Scientist: This site on a bacterial arginase mixes exposed hydrophobic side chains with charges and open loop backbone. How does a binder cover the greasy parts while satisfying the polar ones?

The target is: MTELNFRLIGYSCGIAGADIHAGDGPIVMRKSGLLQDLSRQGYPFTWEAMITSPDFNALSIEKRVGLSCDALAREVSRLACAQVPFGVIGGDHTCAIGTWSGIYDALHEKGDFGLIWIDAHMDSHTPDTSITGRIHGMPLACLLGEGYDDLTGVLHPAPKLKPENICLIGVRSFEQGEADFLKRMNVRIFYMDEVKQRGFPAVLEDAVSHVSRHTFGYGISLDLDGIDPVEAPAVDVPEPDGIHAQDLLNGLSAISSDPRLIAAEIVEFDPSRDENRKTEKIIISVLQALHGGKQLQLRGRS

The starting minibinder, 79 residues long, is: MTRREDEKILLGIDNILEDMQEELAELAQKVYEYGDEEARKEYNELLKEYDKIEKIFYEGVRDNYTKFPFDDEDDEDNN

Co-folded model of the target and the binder:
Amino acid sequence: MTELNFRLIGYSCGIAGADIHAGDGPIVMRKSGLLQDLSRQGYPFTWEAMITSPDFNALSIEKRVGLSCDALAREVSRLACAQVPFGVIGGDHTCAIGTWSGIYDALHEKGDFGLIWIDAHMDSHTPDTSITGRIHGMPLACLLGEGYDDLTGVLHPAPKLKPENICLIGVRSFEQGEADFLKRMNVRIFYMDEVKQRGFPAVLEDAVSHVSRHTFGYGISLDLDGIDPVEAPAVDVPEPDGIHAQDLLNGLSAISSDPRLIAAEIVEFDPSRDENRKTEKIIISVLQALHGGKQLQLRGRS
Amino acid sequence: MTRREDEKILLGIDNILEDMQEELAELAQKVYEYGDEEARKEYNELLKEYDKIEKIFYEGVRDNYTKFPFDDEDDEDNN
């Protein structure tokens, strides 16, 4: 196998959610013996950076999250501009604000990009609709230009994505305010009932078709709580009856060599909640699929 | 300057901003409970100064603190 220089960026931020331990996820992955074993098996990863949250009392939570997203976005933009293959390991799902603002910064002059959002939740609250006020429920709305200025304006004061270029997959728990928002925006949602009926690989194929129709490429935001919590328990907000891990892996493997796939992020890993490293092993398998697909893509183009 | 010295300066500014937040809260309560127009004027003036300082602080943290390593010799630089 040809050795690929695949980079990882860690987003060690968990302050936006109910439980701060999601920030430990990328730290654990950086030290993971399973990841080291994967490297020895022909799938080496190089850590580019680890982003942290500032701990200053005078800064509001949205400003602290915004600073972390700004730092992540700058690292993502640098790698995207350099055409270096990479992935992002979050933290809570506010990671997506940083990742996709960075892609926007690097690539918006080429045209629009799409996003596949795999999640049990909608993550589309605004400050006005949120009951808890927790920012980890807001990142998709922020990317669409609605939310705190510190979050919507990361690197650019513009919406980072068009709603027509977004698909959600696996949604099974949400509140009416965010659902109404996404309906007004006409965002395509593959609810978990549809995923059960059609199977995840078929739904993912349709999602790729949808987000690719008017774009030069697309990203994937994988919230681990989209996976059934029996298989992936290490998440802050587990929701029953989720995507089966093998179905997810089969679908991701099938598209991992697609030259339109710009980047992926894996978010919401709380290692304090893992059971027998089940969730960690899924992350490793996703990383292997992404690395292996990129190897095939690059070999086919040389 | 070392990262430790920068952190001391930022913590000092953080404490100043917290003190201003407490004063703003006291003025806001006078306005709310008594309709105190002098407190409202003081609140608005102090808020303008607070916003200026917070902006400089935010930008200082953004540019100098939010990722590591920042050219310091720490454990992350030695990976």
């Amino acid at each position: 196998m040809t050795e690929l220089n695949f980079r990882l960026i860690g987003y060690s931020c968990g302050i936006a959610g109910a439980d701060i331990h999601a920030g430990d996820g990328p730290i654990v992955m950086r030290k993971s013996g399973l990841l080291q074993d994967l490297s020895r098996q022909g799938y080496p990863f190089t850590w580019e950076a680890m982003i942290t949250s500032p701990d200053f009392n005078a800064l509001s939570i949205e400003k602290r999250v915004g600073l972390s997203c700004d730092a992540l976005a700058r690292e993502v933009s640098r790698l995207a501009c350099a055409q270096v293959p990479f992935g992002v390991i979050g933290g809570d799902h506010t990671c997506a604000i940083g990742t996709w603002s960075g892609i926007y910064d690097a690539l918006h002059e080429k045209g629009d990009f799409g996003l596949i959002w795999i999640d049990a939740h909608m993550d589309s609250h605004t400050p006005d609709t949120s009951i808890t006020g927790r920012i980890h429920g807001m990142p998709l709305a922020c990317l669409l230009g609605e939310g705190y200025d510190d979050l919507t304006g990361v690197l650019h004061p513009a919406p980072k994505l068009k709603p027509e270029n977004i698909c959600l997959i696996g949604v099974r728990s949400f509140e009416q305010g965010e659902a109404d928002f996404l309906k007004r925006m006409n965002v395509r949602i593959f609810y978990m009932d549809e995923v059960k009926q059609r199977g995840f690989p078929a739904v993912l194929e349709d999602a790729v078709s949808h987000v690719s129709r008017h774009t030069f490429g697309y990203g994937i935001s994988l919230d681990l709580d989209g996976i059934d919590p029996v298989e992936a328990p290490a998440v802050d907000v587990p929701e029953p009856d989720g995507i089966h891990a093998q179905d997810l892996l089969n679908g991701l493997s099938a598209i991992s060599s697609d030259p339109r796939l710009i980047a992926a992020e894996i978010v919401e890993f709380d290692p304090s909640r893992d059971e027998n490293r089940k969730t960690e092993k899924i992350i490793i398998s996703v990383l292997q699929a992404l690395h292996g697909g990129k190897q095939l893509q690059l070999r086919g183009r040389s | 300057m070392t990262r430790r010295e920068d952190e001391k300066i930022l913590l000092g500014i953080d404490n100043i901003l917290e003190d201003m937040q407490e004063e703003l809260a006291e003025l806001a309560q006078k306005v709310y409970e008594y309709g105190d127009e002098e407190a409202r004027k003081e609140y608005n003036e102090l808020l303008k100064e607070y916003d200026k300082i917070e902006k400089i602080f935010y930008e200082g943290v953004r540019d100098n603190y939010t990722k590591f390593p920042f050219d310091d010799e720490d454990d992350e630089d030695n990976n």

Colleague: It approaches the site with two helices and a trailing loop. All the structures and binding effects we discuss are inferred by computation, not measured.

Scientist: What happens in the first step, F57R + R62F?

Colleague: The predicted effect is strongly negative. Binder Phe57 normally rests against target Phe56 and Leu59, while binder Arg62 lies along target Leu67 and Asp70, near the like-charged Arg74. The variant cannot be placed reliably. Putting a charge on a hydrophobic patch is a plausible cause, but either swap could contribute. We keep the starting design.

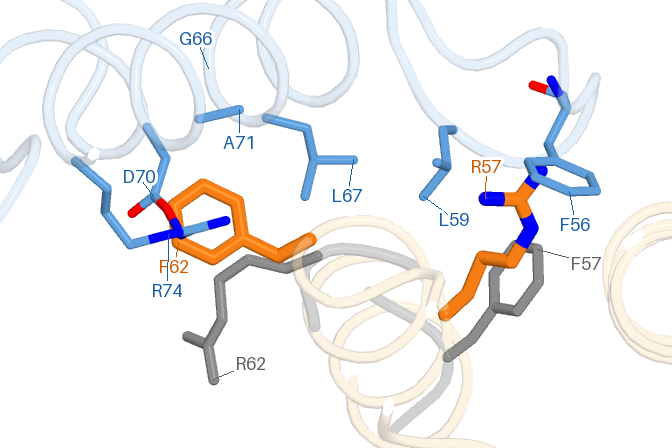
F57R + R62F overlaid on the earlier pose near target Phe56, Leu59, Leu67 and Asp70, with old side chains gray, new ones orange and target residues blue. These views use one predicted model apiece and draw its polar contacts as dashes; the text counts only contacts that most of the models share.

Scientist: And D71V + E73I, in the loop?

Colleague: That gives a better predicted binder. Neither acidic residue has a steady contact, whereas Val71 touches target Thr52 and forms a backbone hydrogen bond with target Met50. Ile73 only grazes target Arg30. Valine favors extended backbone, which may help the loop pair with the target's strand, though the swaps aren't separated. This becomes the best design so far.

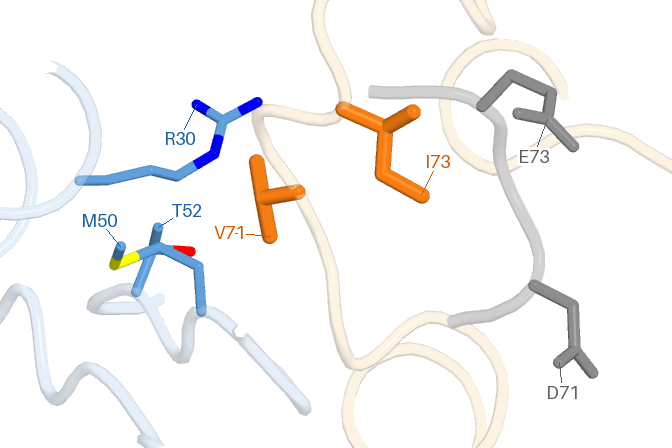
D71V + E73I near target Arg30, Met50 and Thr52, with the old binder overlaid on the new pose.

Scientist: What does adding Q21R + P69L do?

Colleague: It makes a far poorer predicted binder, with no dependable pose, so both are dropped. Binder Gln21 had hydrogen-bonded to the backbone of target Ala58. Binder Pro69 had touched target Ala49 and Glu75 and paired with the Met50 backbone. Losing proline's rigidity could loosen the loop, or arginine could fit badly.

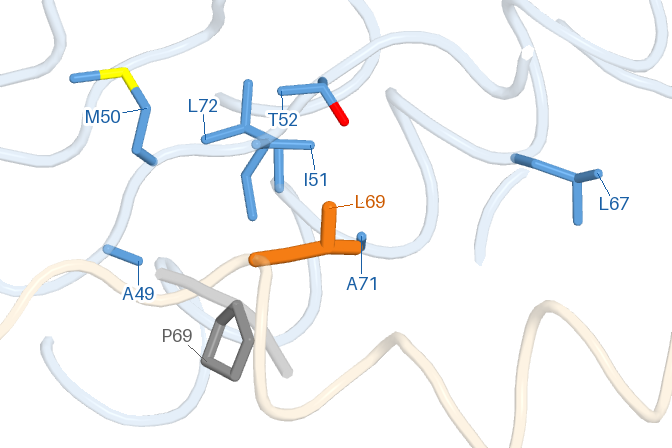
P69L overlaid on the earlier pose near target Ala49, Met50 and Ile51.

Scientist: How about F57R + Y58W?

Colleague: The predicted effect is large and negative, and neither stays. Binder Phe57 and Tyr58 cover target Phe56, Leu59 and Leu67, and the variant has no trustworthy placement. F57R is shared with the first step, which casts suspicion on it without isolating it.

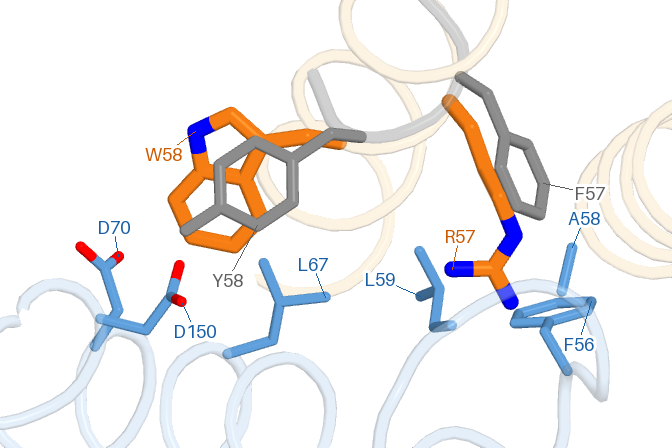
F57R + Y58W overlaid on the earlier pose near target Phe56, Leu59 and Leu67.

Scientist: What comes of D14G + Y65E?

Colleague: A much poorer predicted binder, also set aside. Binder Asp14 had hydrogen-bonded to the backbone of target Asn57 and Ala58, and binder Tyr65 had lain along target Thr52, Ser53 and Pro54. The new pose is too uncertain to read. Glycine cannot make those side-chain bonds and may weaken the helix, while glutamate replaces a ring with a charge.

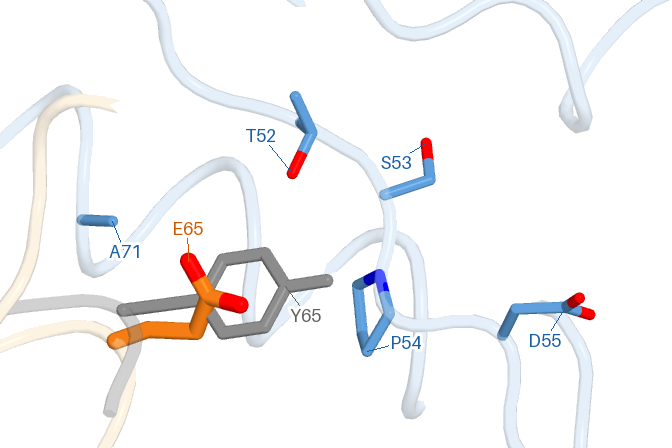
Y65E beside target Thr52, Ser53 and Pro54.

Scientist: And D14N + F70P?

Colleague: The predicted effect is neutral, so the best design so far stands. Asn14 keeps the bonds to target Asn57 and Ala58, suggesting that hydrogen bonding matters more here than charge. Phe70 meets target Arg30, Ala49 and Met50, while proline settles against Met50 and Ile51.

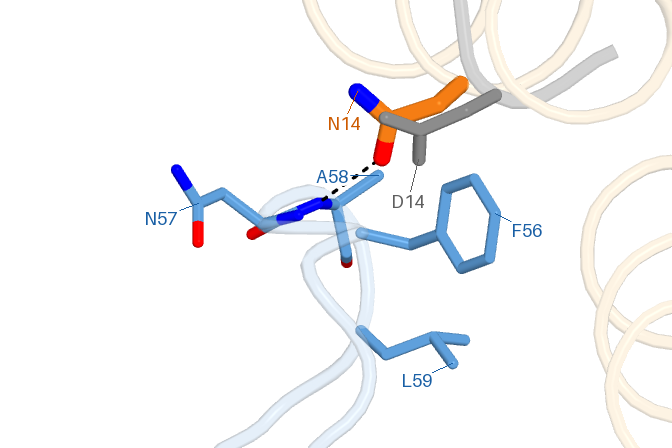
D14N beside target Phe56, Asn57 and Ala58.

Scientist: What about Q21N + E54L?

Colleague: Predicted binding is about the same, and neither is kept. The shorter Asn21 loses the bond to target Ala58, so that bond appears dispensable. Binder position 54 stays peripheral, brushing target Leu59 and Lys63 as glutamate, and Ala58 and Leu59 as leucine.

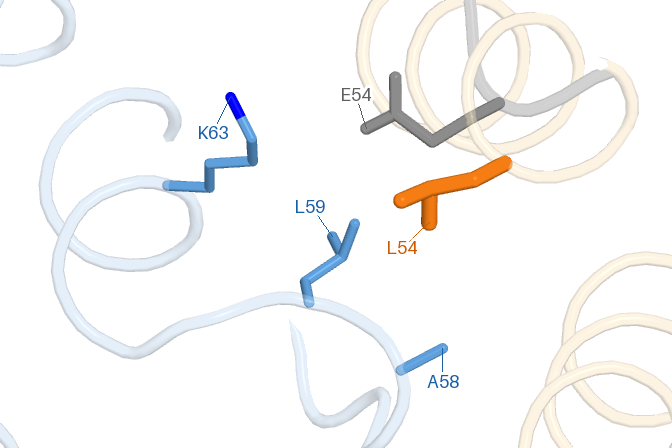
E54L near target Ala58, Leu59 and Lys63.

Scientist: How does Q21E + Y65Q fare?

Colleague: It comes out level in predicted binding and isn't carried forward. Glu21 hardly reaches target Ala58. Gln65 gives up the ring's packing along target Thr52 to Pro54, but bonds to the Thr52 backbone and touches target Leu67 and Ala71, which may compensate.

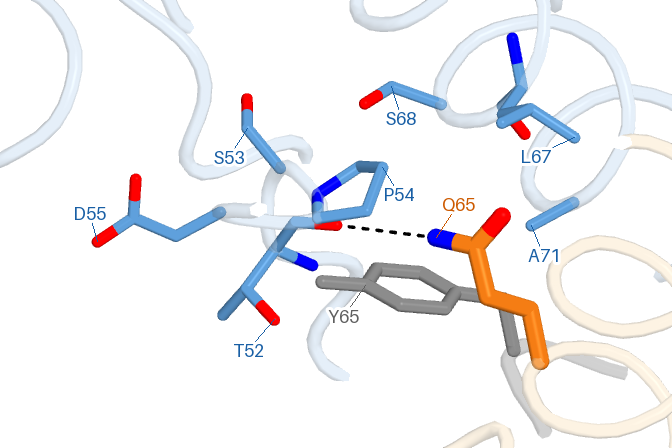
Y65Q among target Thr52, Pro54, Leu67 and Ala71.

Scientist: And the step with E7R + V61I?

Colleague: That is a far better predicted binder. Glu7 only skims target Phe56, whereas Arg7 forms a salt bridge with target Asp55. Ile61 meets the same target residues as valine, Pro54, Phe56 and Leu67, and its extra carbon may fill the space more snugly. Either or both could explain the gain, and both enter the best design so far.

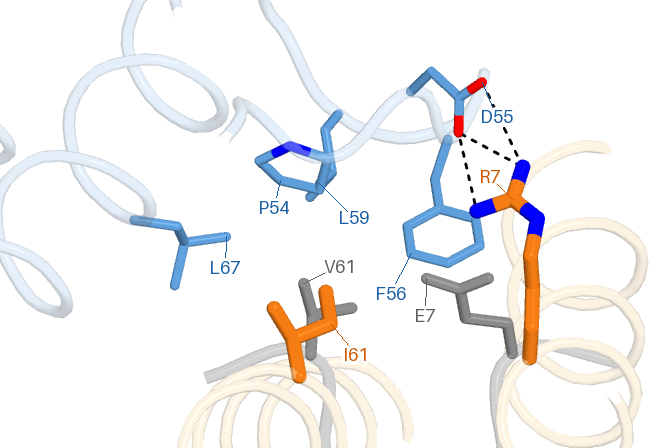
E7R + V61I with target Pro54, Asp55, Phe56 and Leu67.

Scientist: What does Y58I + E59D do on top of that?

Colleague: Its predicted effect is positive, and both swaps are kept. Tyr58 now touches target Leu59 and Leu67, while Ile58 retains only Leu67. Binder position 59 has no lasting contact either way. Binder Glu18 regains contact with target Ala58, but the contacts don't clearly explain the improvement.

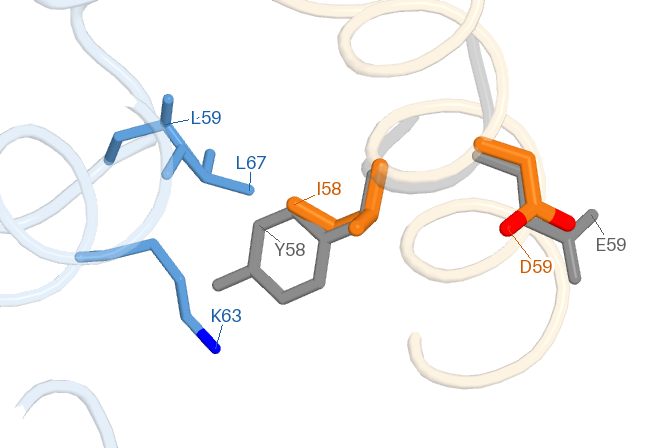
Y58I + E59D near target Leu59, Lys63 and Leu67.

Scientist: And L11K + V71N?

Colleague: The result is a poorer predicted binder, so we leave it. Lys11 still touches target Phe56, though a charged side chain probably suits that ring less than leucine does. Asn71 loses valine's backbone bond to target Met50 and its packing against Met50 and Thr52, suggesting a looser loop.

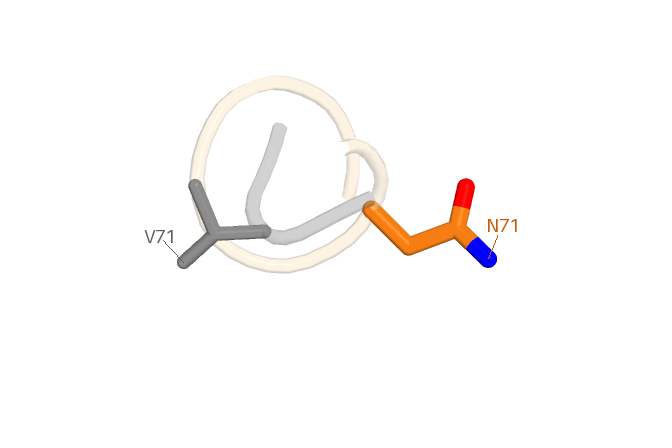
V71N, with the old binder overlaid on the new pose and no target residue near enough to draw.

Scientist: What follows from L10V + D72E?

Colleague: A negative predicted effect, and neither is retained. The smaller Val10 still meets target Phe56. Glu72 keeps aspartate's salt bridge to target Arg30 and adds a backbone bond to target Met50. However, the pose shifts: binder Ile58 moves from target Leu67 to Leu59, and binder Ile61 leaves target Pro54. Changing side-chain lengths may disturb packing elsewhere.

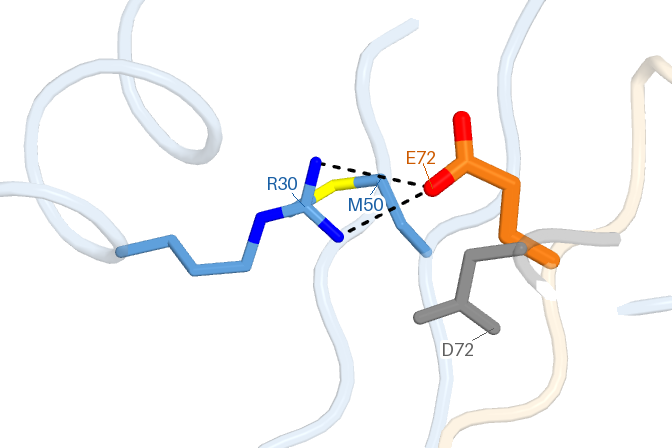
D72E beside target Arg30 and Met50, with the old binder overlaid on the new pose.

Scientist: How about Q21Y + Y65W?

Colleague: Here the predicted effect is strongly negative, and the pair is discarded. Tyr21 loses glutamine's contact with target Ala58. Binder Tyr65, by now against target Ile51 and Ala71, bonds to the Thr52 backbone. Tryptophan touches target Pro54, Leu67 and Ala71 without that bond. Since Asn21 lost its contact at no apparent cost, added bulk or the missing bond at position 65 seems a likelier cause.

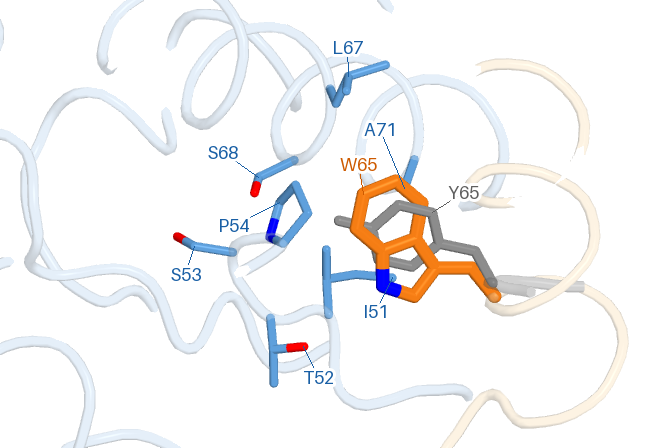
Y65W among target Ile51, Thr52, Pro54, Leu67 and Ala71.

Scientist: And Q21H + F70W?

Colleague: It is a much poorer predicted binder and is not adopted. His21 makes no stable contact. Trp70 keeps phenylalanine's contacts with target Trp47, Glu48 and Ala49 but loses Arg30. Nearby, binder Pro69 loses its backbone bond to target Met50, and binder Val71 its packing there. The larger ring may displace the loop, although histidine could share the blame.

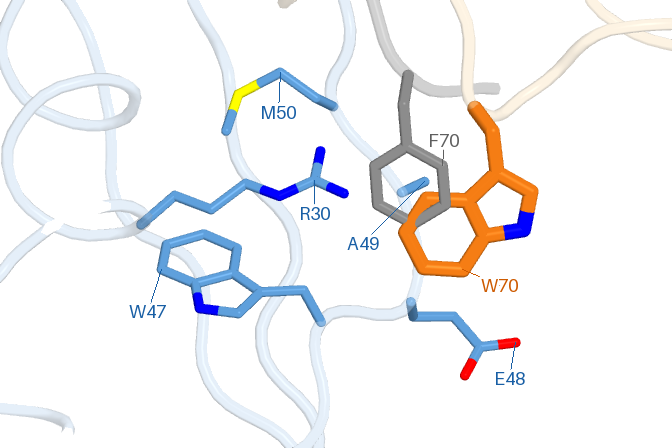
F70W near target Arg30, Trp47, Glu48, Ala49 and Met50.

Scientist: What happens with V71H + I73Q?

Colleague: Predicted binding is essentially unchanged, so the best design so far stays. His71 preserves the backbone bond to target Met50 and the contact with Thr52, and Gln73, like isoleucine, just brushes target Arg30. Compared with Asn71, this suggests that backbone pairing matters more than having valine itself.

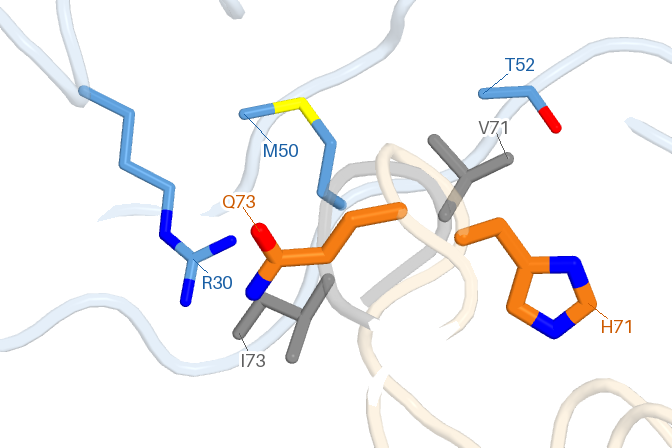
V71H + I73Q near target Arg30, Met50 and Thr52.

Scientist: Which design ranks highest overall?

Colleague: The one carrying E7R + Y58I + E59D + V61I + D71V + E73I. It is a far better predicted binder than the start, with a confidently modelled interface.

Its sequence is: MTRREDRKILLGIDNILEDMQEELAELAQKVYEYGDEEARKEYNELLKEYDKIEKIFIDGIRDNYTKFPFVDIDDEDNN

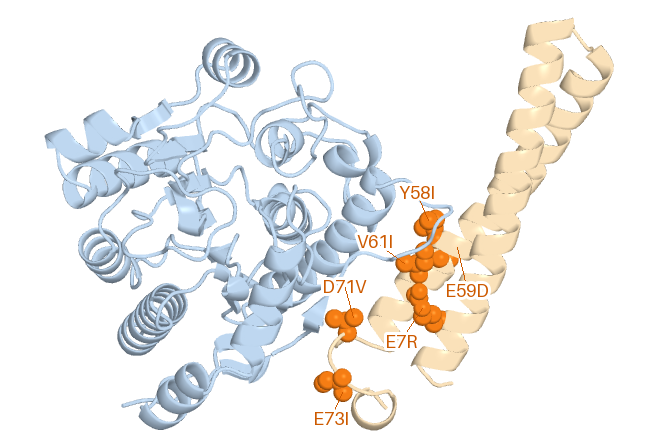
The whole final complex, with the target pale blue, the binder pale orange and side chains that differ from the start as orange spheres.

Scientist: So what does this target want from a binder?

Colleague: The predictions favor hydrophobic cover for target Pro54, Phe56, Leu59 and Leu67, supplied by binder Leu10, Leu11, Phe57, Ile58 and Ile61. Around it, they favor side chains that hydrogen-bond to the target's backbone: aspartate or asparagine at binder position 14, and tyrosine or glutamine at 65. The binder's loop does well paired with target Met50 through Pro69 and valine or histidine at 71.

Opposite charges complete the modelled interface, with binder Asp72 at target Arg30 and binder Arg62 at target Asp70. Binder Arg7 may help too, though its bridge to target Asp55 is not among the final contacts.

Because the swaps come in pairs, the cautions are inferences. The predictions lean against charges at binder positions 11, 57 and 65, glycine at 14, bulky residues at 21, tryptophan at 65 or 70, and changes that pull the loop away from the target's strand.